# Side-chain changes in a minibinder for a universal stress protein

Our target is a universal stress protein from Actinomycetes.

Target sequence: MTVVVSHLSNPEGQHALATAIAEARSRGTRLVVVAPAPKAGAGRDAALDELDARLEQVGVEHEITEVAGDLAEGLVLTAARTDAELIVIGLRRRSPVGKLILGAGAQRILLEAPCPVLAVKS

Starting binder: MYKIKLFKNGELVVDEIALEAPSYLLDGDKLLPIFRVKAKDGNTFVLAYDEEKGASILAPSNNMPPEEAEKIYKAYIEKLN

Computed backbone of the complex, before any changes:
Amino acid sequence: MTVVVSHLSNPEGQHALATAIAEARSRGTRLVVVAPAPKAGAGRDAALDELDARLEQVGVEHEITEVAGDLAEGLVLTAARTDAELIVIGLRRRSPVGKLILGAGAQRILLEAPCPVLAVKS
Amino acid sequence: MYKIKLFKNGELVVDEIALEAPSYLLDGDKLLPIFRVKAKDGNTFVLAYDEEKGASILAPSNNMPPEEAEKIYKAYIEKLN
Repeated sequence: MTVVVSHLSNPEGQHALATAIAEARSRGTRLVVVAPAPKAGAGRDAALDELDARLEQVGVEHEITEVAGDLAEGLVLTAARTDAELIVIGLRRRSPVGKLILGAGAQRILLEAPCPVLAVKS
Repeated sequence: MYKIKLFKNGELVVDEIALEAPSYLLDGDKLLPIFRVKAKDGNTFVLAYDEEKGASILAPSNNMPPEEAEKIYKAYIEKLN
């Protein structure tokens, strides 16, 4: 009863976030956003405060969870902990050779996810 | 329903039937099925199916680049009705 997505500031991450918001609204689920933890001594990322406000404004029940270490591992563990029905991830546009190339994080998520994955190509 | 085969240097290492796709790749308005399969050699693979282009290897578990994996492994996926 949860859609899970990672928060990344790059274009594919923002596309995945938009898709995950739409999925959570369509499904009537809450959204769990998994973000990298700030470095020691740093305050919370202002982008996360903006995300909180955005999600409140659109009316999506949500949680933002910060994880230290490997973000892909954190995403998979969070999906398992929350009994997620969907993980949404963003994929980068490929090189001119036309094949989709997955980063190590995306590969790990697709290989290890405890639930369906929707991978979105930007 | 999908029929999934994977060959390693010509030897059959995956021969499965999947009733439905567990995951999907969204590419524009195209929704491509994604399958996770375990080969007899112990490696796990993430495969994508495109009705026009056929099967492709998205991720081998051994971190081999997909281009190198496609020199050793050949994937075939057929949609059954």

Every structure and outcome here is predicted rather than measured, and real binding may differ.

## L25→K

Computationally, the binder carrying L25→K binds far less well than the starting design, our template. Binder L25 sits in a strand paired with the target and rests against target A119. With lysine, no reliable pose emerges, perhaps because a charge suits this nonpolar spot poorly. We keep leucine.

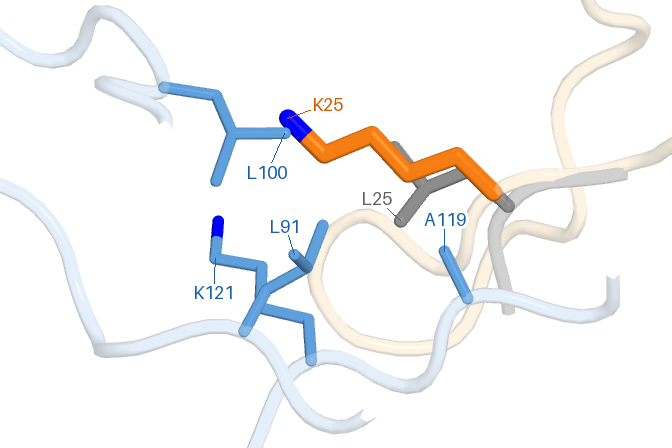
L25→K laid onto the template's pose, with the old side chain gray, the new one orange, and target L91, L100, A119 and K121 blue. Here and below, any dashes link polar atoms that lie close in one sampled model; the text goes by what most predictions agree on, which may be fewer bonds.

## T44→Y + P60→M

With T44→Y + P60→M in place, the target is predicted to be engaged less well than by the template. Both sites lie in strands. Tyrosine keeps threonine's contact with target L111 and adds a hydrogen bond to target Q107, which methionine only grazes. Meanwhile, binder S61 loses target L111. So an extra hydrogen bond need not improve a design.

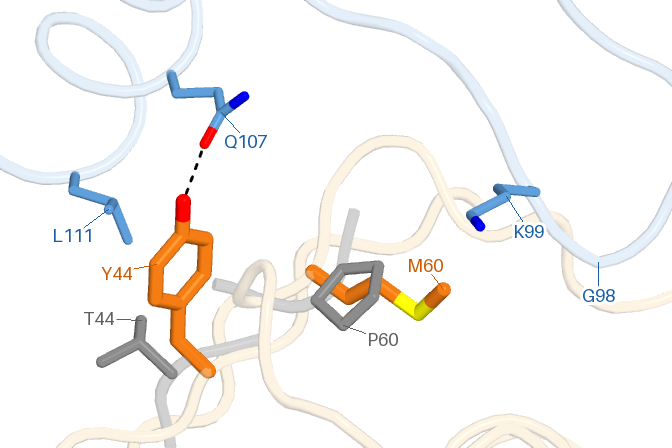
T44→Y + P60→M near target Q107 and L111, with the old binder laid onto the new pose.

## L25→P + E70→G

With L25→P + E70→G, we expect a far poorer grip, and the binder cannot be placed with confidence. Proline could distort the strand where leucine meets target A119. Binder E70 has no steady target contact, but glycine could loosen its helix. We cannot separate the two effects.

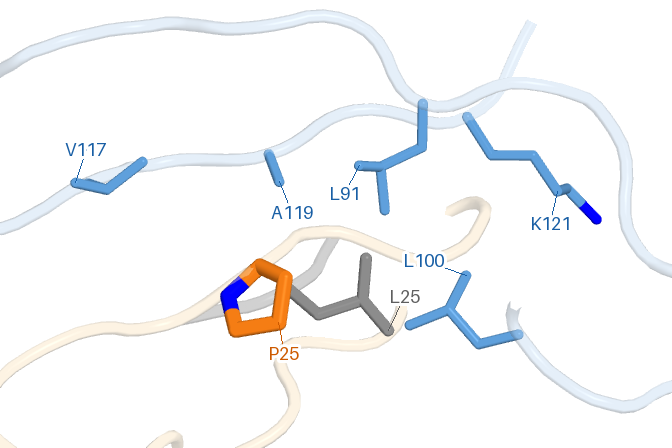
L25→P beside target V117, A119 and K121.

## T44→V + L58→Y

Our prediction for T44→V + L58→Y is that it hurts binding. Valine still touches target L111, and tyrosine extends strand position 58 from target L102 to L100 as well. However, binder R36 loses its hydrogen bond to the backbone of target A113, and binder S61 leaves target L111. Those losses may outweigh the added packing.

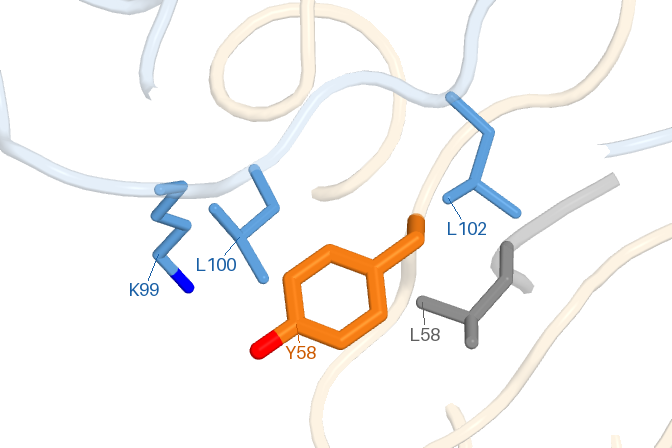
L58→Y with target K99, L100 and L102.

## S23→F

Once S23→F is introduced, the modelled interaction weakens sharply, leaving no dependable pose. In the template, this small strand residue lies against target V117 and hydrogen-bonds to its backbone. Phenylalanine has no hydroxyl to offer, and its ring is probably too bulky here.

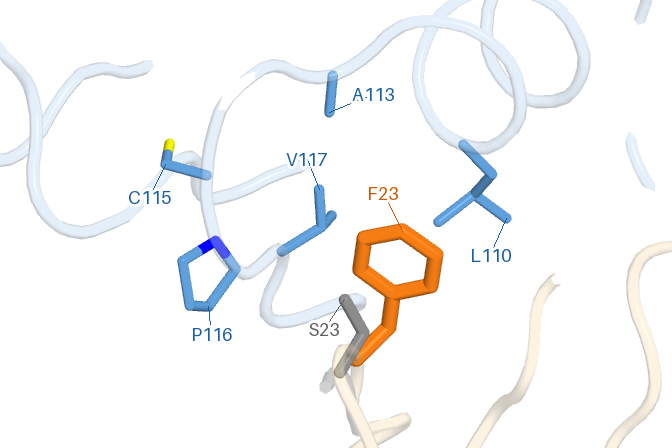
S23→F among target L110, A113, P116 and V117.

## P22→K + R36→A

For the binder carrying P22→K + R36→A, predicted association is favored over the template. At loop position 22, lysine brushes target P116 and V117 much as proline does. At strand position 36, alanine gives up arginine's hydrogen bonds to the target backbone but packs against target L110 and L111.

Elsewhere, the binder gains packing on target L102 and L110 and sheds some on L111 and V120. Neither change can take the credit from this comparison alone, and both enter the new template.

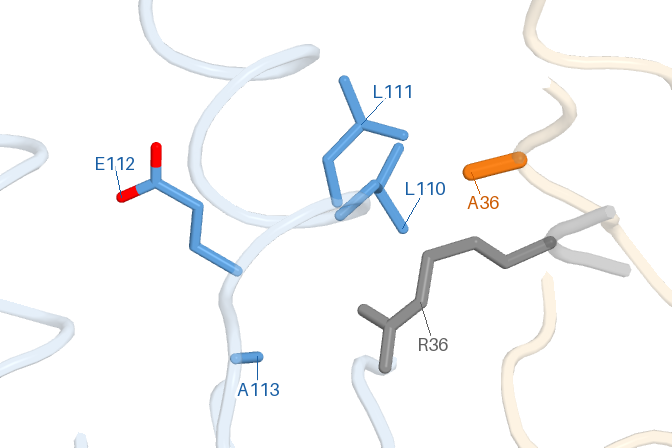
R36→A facing target L110, L111, E112 and A113.

## A36→R

In the calculation, the binder carrying A36→R compares favorably with that template. The pose shifts, and where alanine offers only packing, arginine hydrogen-bonds to the backbone of target L110, L111 and A113. Its branched tip carries several donors, which plausibly suit the carbonyls exposed at the end of a helix.

This candidate becomes the template. Notice that it differs from the start only by P22→K, so the preceding gain appears to come from lysine, in spite of alanine.

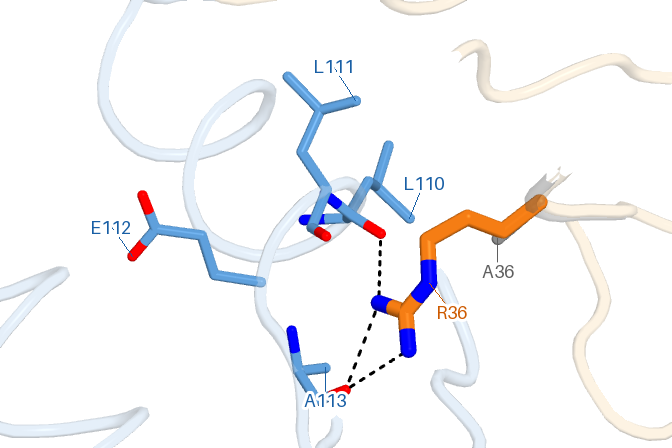
A36→R near target L110, L111 and A113, with the old binder laid onto the new pose.

## K22→P + P60→A

With K22→P + P60→A in place, the target is engaged about as well as by the template, according to the prediction. Lysine's packing against target P116 fades to a light touch, while position 60 stays marginal. Binder L58 and P66 pick up target L102 and Q107, respectively, which may compensate. The template stays.

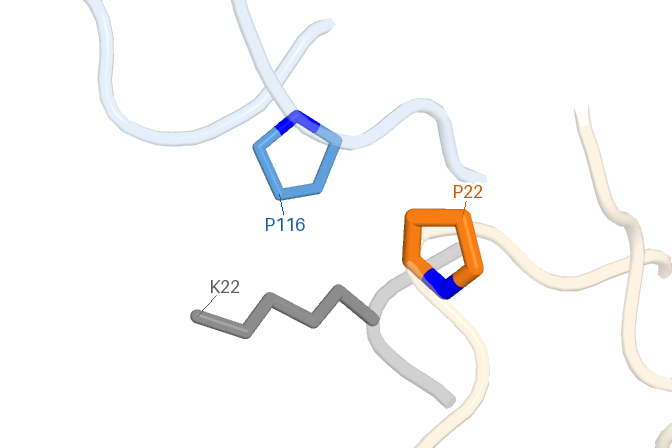
K22→P next to target P116.

## K22→A + L58→W

With K22→A + L58→W, the computed grip is about the same. Alanine loosens the contact with target P116, whereas tryptophan spreads from leucine's current partner, target L100, onto L102 and L110. A loss and a gain may cancel, or both may matter little. Neither change is kept.

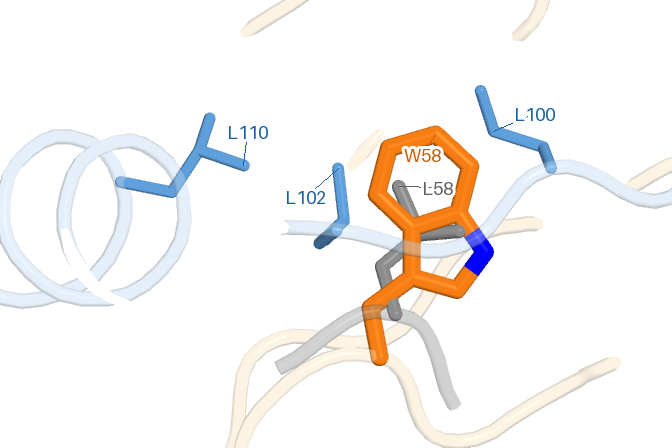
L58→W with target L100, L102 and L110.

## D27→P + R36→K

D27→P + R36→K seems, in the prediction, to hurt binding badly. Proline removes binder D27's salt bridges to target R93 and K121, and in the same strand L25 loses target A119. Lysine, with its single amino group, keeps only the hydrogen bond to target L111. Two polar anchors erode together, so we cannot apportion the damage.

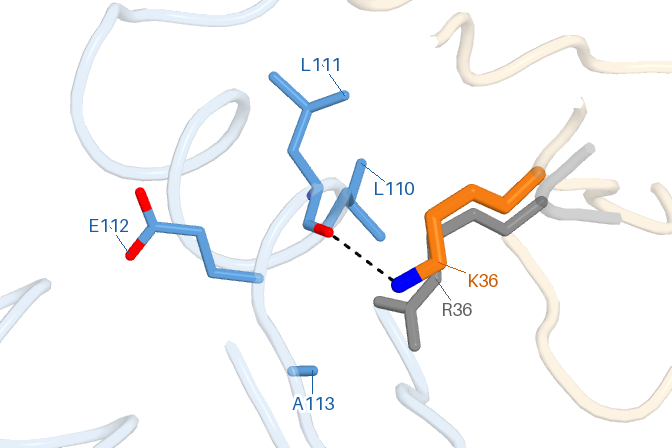
R36→K beside target L110, L111 and A113.

## Y24→H + A48→L

Once Y24→H + A48→L is introduced, the predicted interaction strengthens. Histidine makes the same backbone hydrogen bonds as tyrosine to target V117 and A119, and strand position 48 has no steady target contact before or after. Binder L58 gains target L102, but the contacts hardly explain the result. Packing within the binder might contribute. We carry both changes into the template.

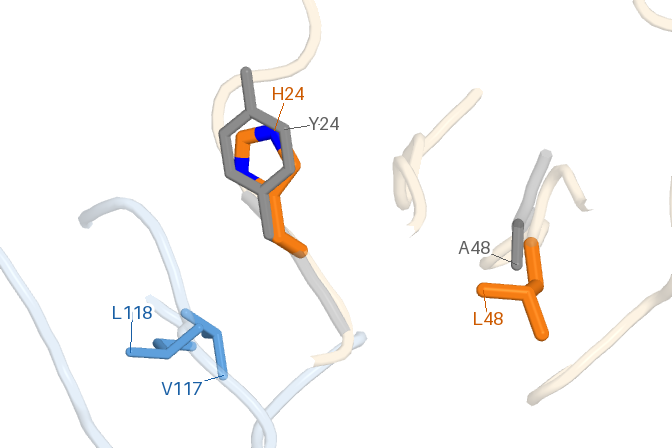
Y24→H + A48→L with target V117 and L118.

## N9→D + S56→F

For the binder carrying N9→D + S56→F, computed association is on par with the template. Neither loop position 9 nor strand position 56 steadily touches the target in either form, which may be why the added charge and bulk pass unnoticed. We leave both behind.

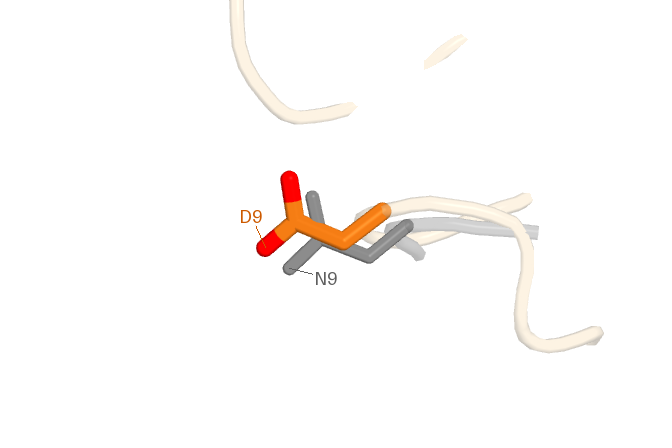
N9→D, with no target residue close enough to be drawn.

## S23→R + P66→D

Computationally, the candidate with S23→R + P66→D binds much less well than the template. The new arginine trades serine's hydrogen bond to target V117 for bonds to the backbone of target L110 and A113. Those are exactly the bonds binder R36 loses, suggesting that the arginines compete. In the binder's helix, position 66 merely goes from grazing target Q107 to grazing target K99, though we cannot exclude an effect there.

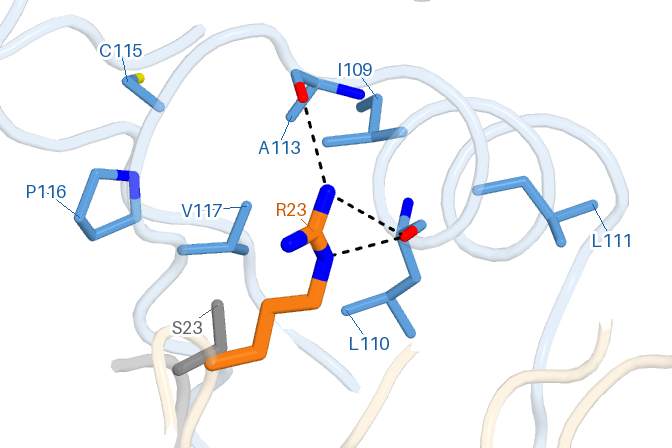
S23→R among target L110, A113 and V117.

## R36→I

With R36→I in place, modelled engagement of the target falls below the template's. Isoleucine packs against target L110 and L111, but its side chain cannot hydrogen-bond to their backbone. As with alanine, nonpolar contact seems an incomplete substitute for arginine's network.

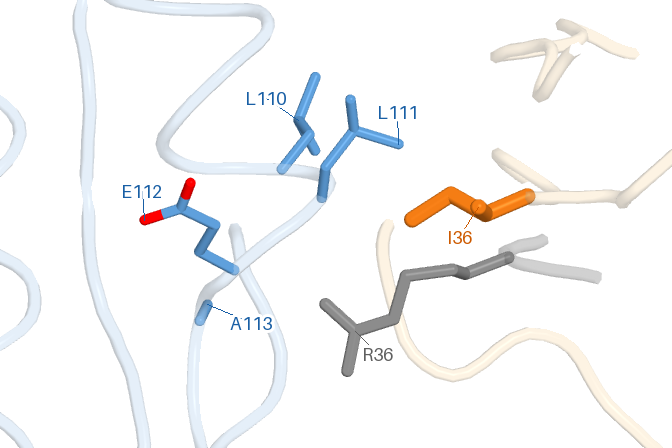
R36→I facing target L110, L111 and A113.

## P66→V

With P66→V, the binder is expected to hold the target about equally well. Proline and valine both just skim target Q107, so this helix position probably contributes little. Proline remains.

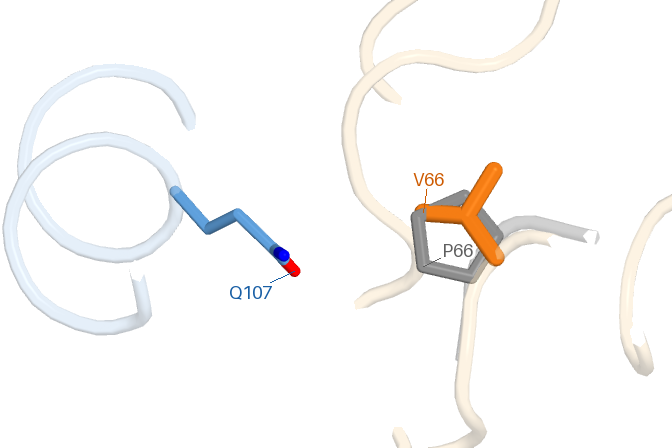
P66→V near target Q107.

## S23→I + L25→M

The computed verdict on S23→I + L25→M is that it seems to hurt binding. Isoleucine still touches target V117 but lacks serine's hydrogen bond, although binder K22 now pairs with that backbone. Methionine exchanges leucine's partners, target L100 and A119, for L91 and K121. Packing on target P116 and V120 also disappears. Being hydrophobic is apparently not enough along this strand.

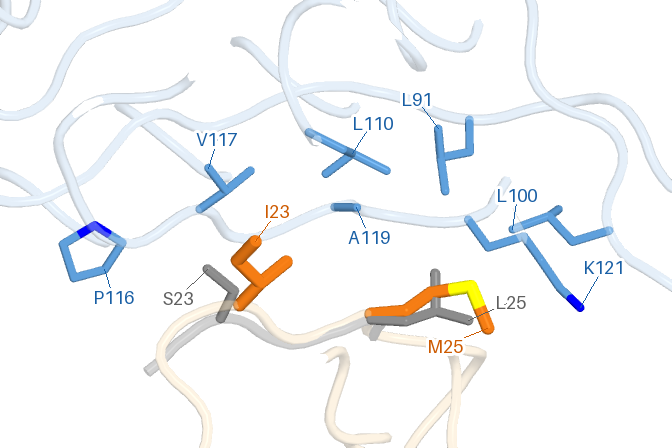
S23→I + L25→M with target L91, L100, V117, A119 and K121.

## I34→R + R36→V

Once I34→R + R36→V is introduced, the predicted interaction weakens greatly, and there is no trustworthy pose to inspect. Binder I34 normally lies against target L110, where a charge may be unwelcome. Valine, further along the same strand, cannot supply R36's hydrogen bonds. Either change could be responsible.

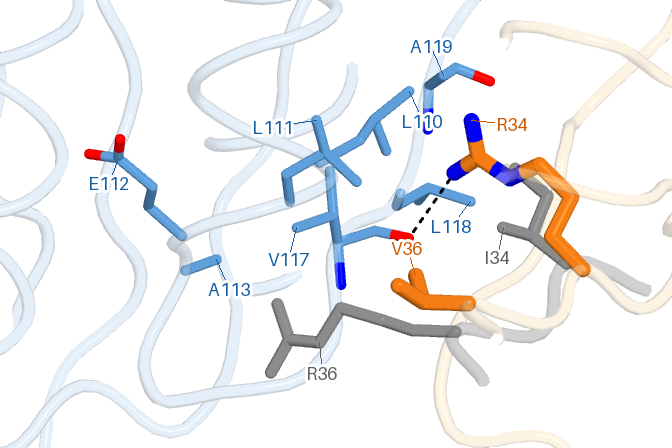
I34→R + R36→V near target L110, L111, A113 and V117.

## L26→F

For the binder carrying L26→F, expected association matches the template's. Backbone pairing with target A119 and K121 survives, plausibly mattering more than the side chain. Leucine's contact with target V120 and binder D27's salt bridge to target K121 are lost, while binder L25 gains target L91. We retain leucine.

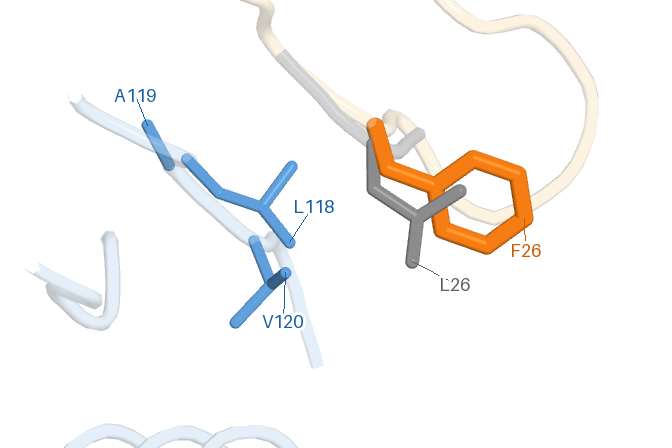
L26→F beside target L118, A119 and V120.

## P22→K + Y24→H + A48→L

The best design overall carries these three changes. It is predicted to bind far better than the start, with a confidently modelled interface.

Final binder: MYKIKLFKNGELVVDEIALEAKSHLLDGDKLLPIFRVKAKDGNTFVLLYDEEKGASILAPSNNMPPEEAEKIYKAYIEKLN

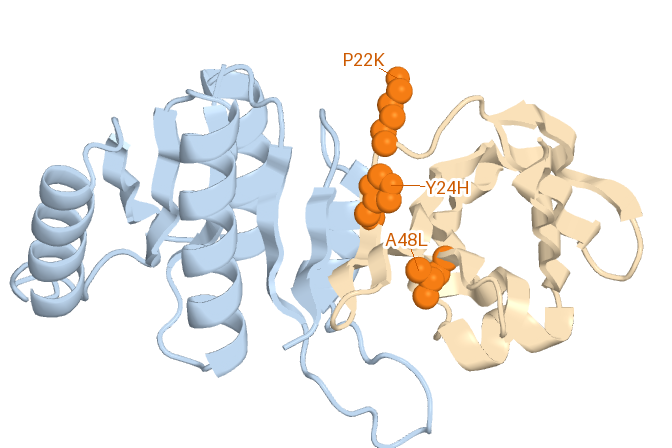
The final complex, with the target pale blue, the binder pale orange, and the side chains that differ from the start as orange spheres.

So what does this target want? The predictions favor a binder strand whose positions 24 and 26 pair, backbone to backbone, with target V117, A119 and K121. Along it, they favor a small, hydrogen-bonding serine at 23 and leucine at 25 against target L100 and A119. Aspartate at 27 complements target K121, although one candidate loses that salt bridge without evident cost.

Beside the strand, they favor arginine at binder position 36, bonding to the backbone of target L110, L111 and A113. Binder I34, T44, V46, L58 and A59 supply largely nonpolar cover for target L102, L110 and L111. Lysine at binder 22 appears helpful but replaceable in some combinations, while H24 and L48 are supported only as a pair.

The predictions argue against bulk at binder position 23, lysine at 25 and nonpolar replacements for R36. On the weaker evidence of paired changes, they also discourage proline within the pairing strand and a charge at 34.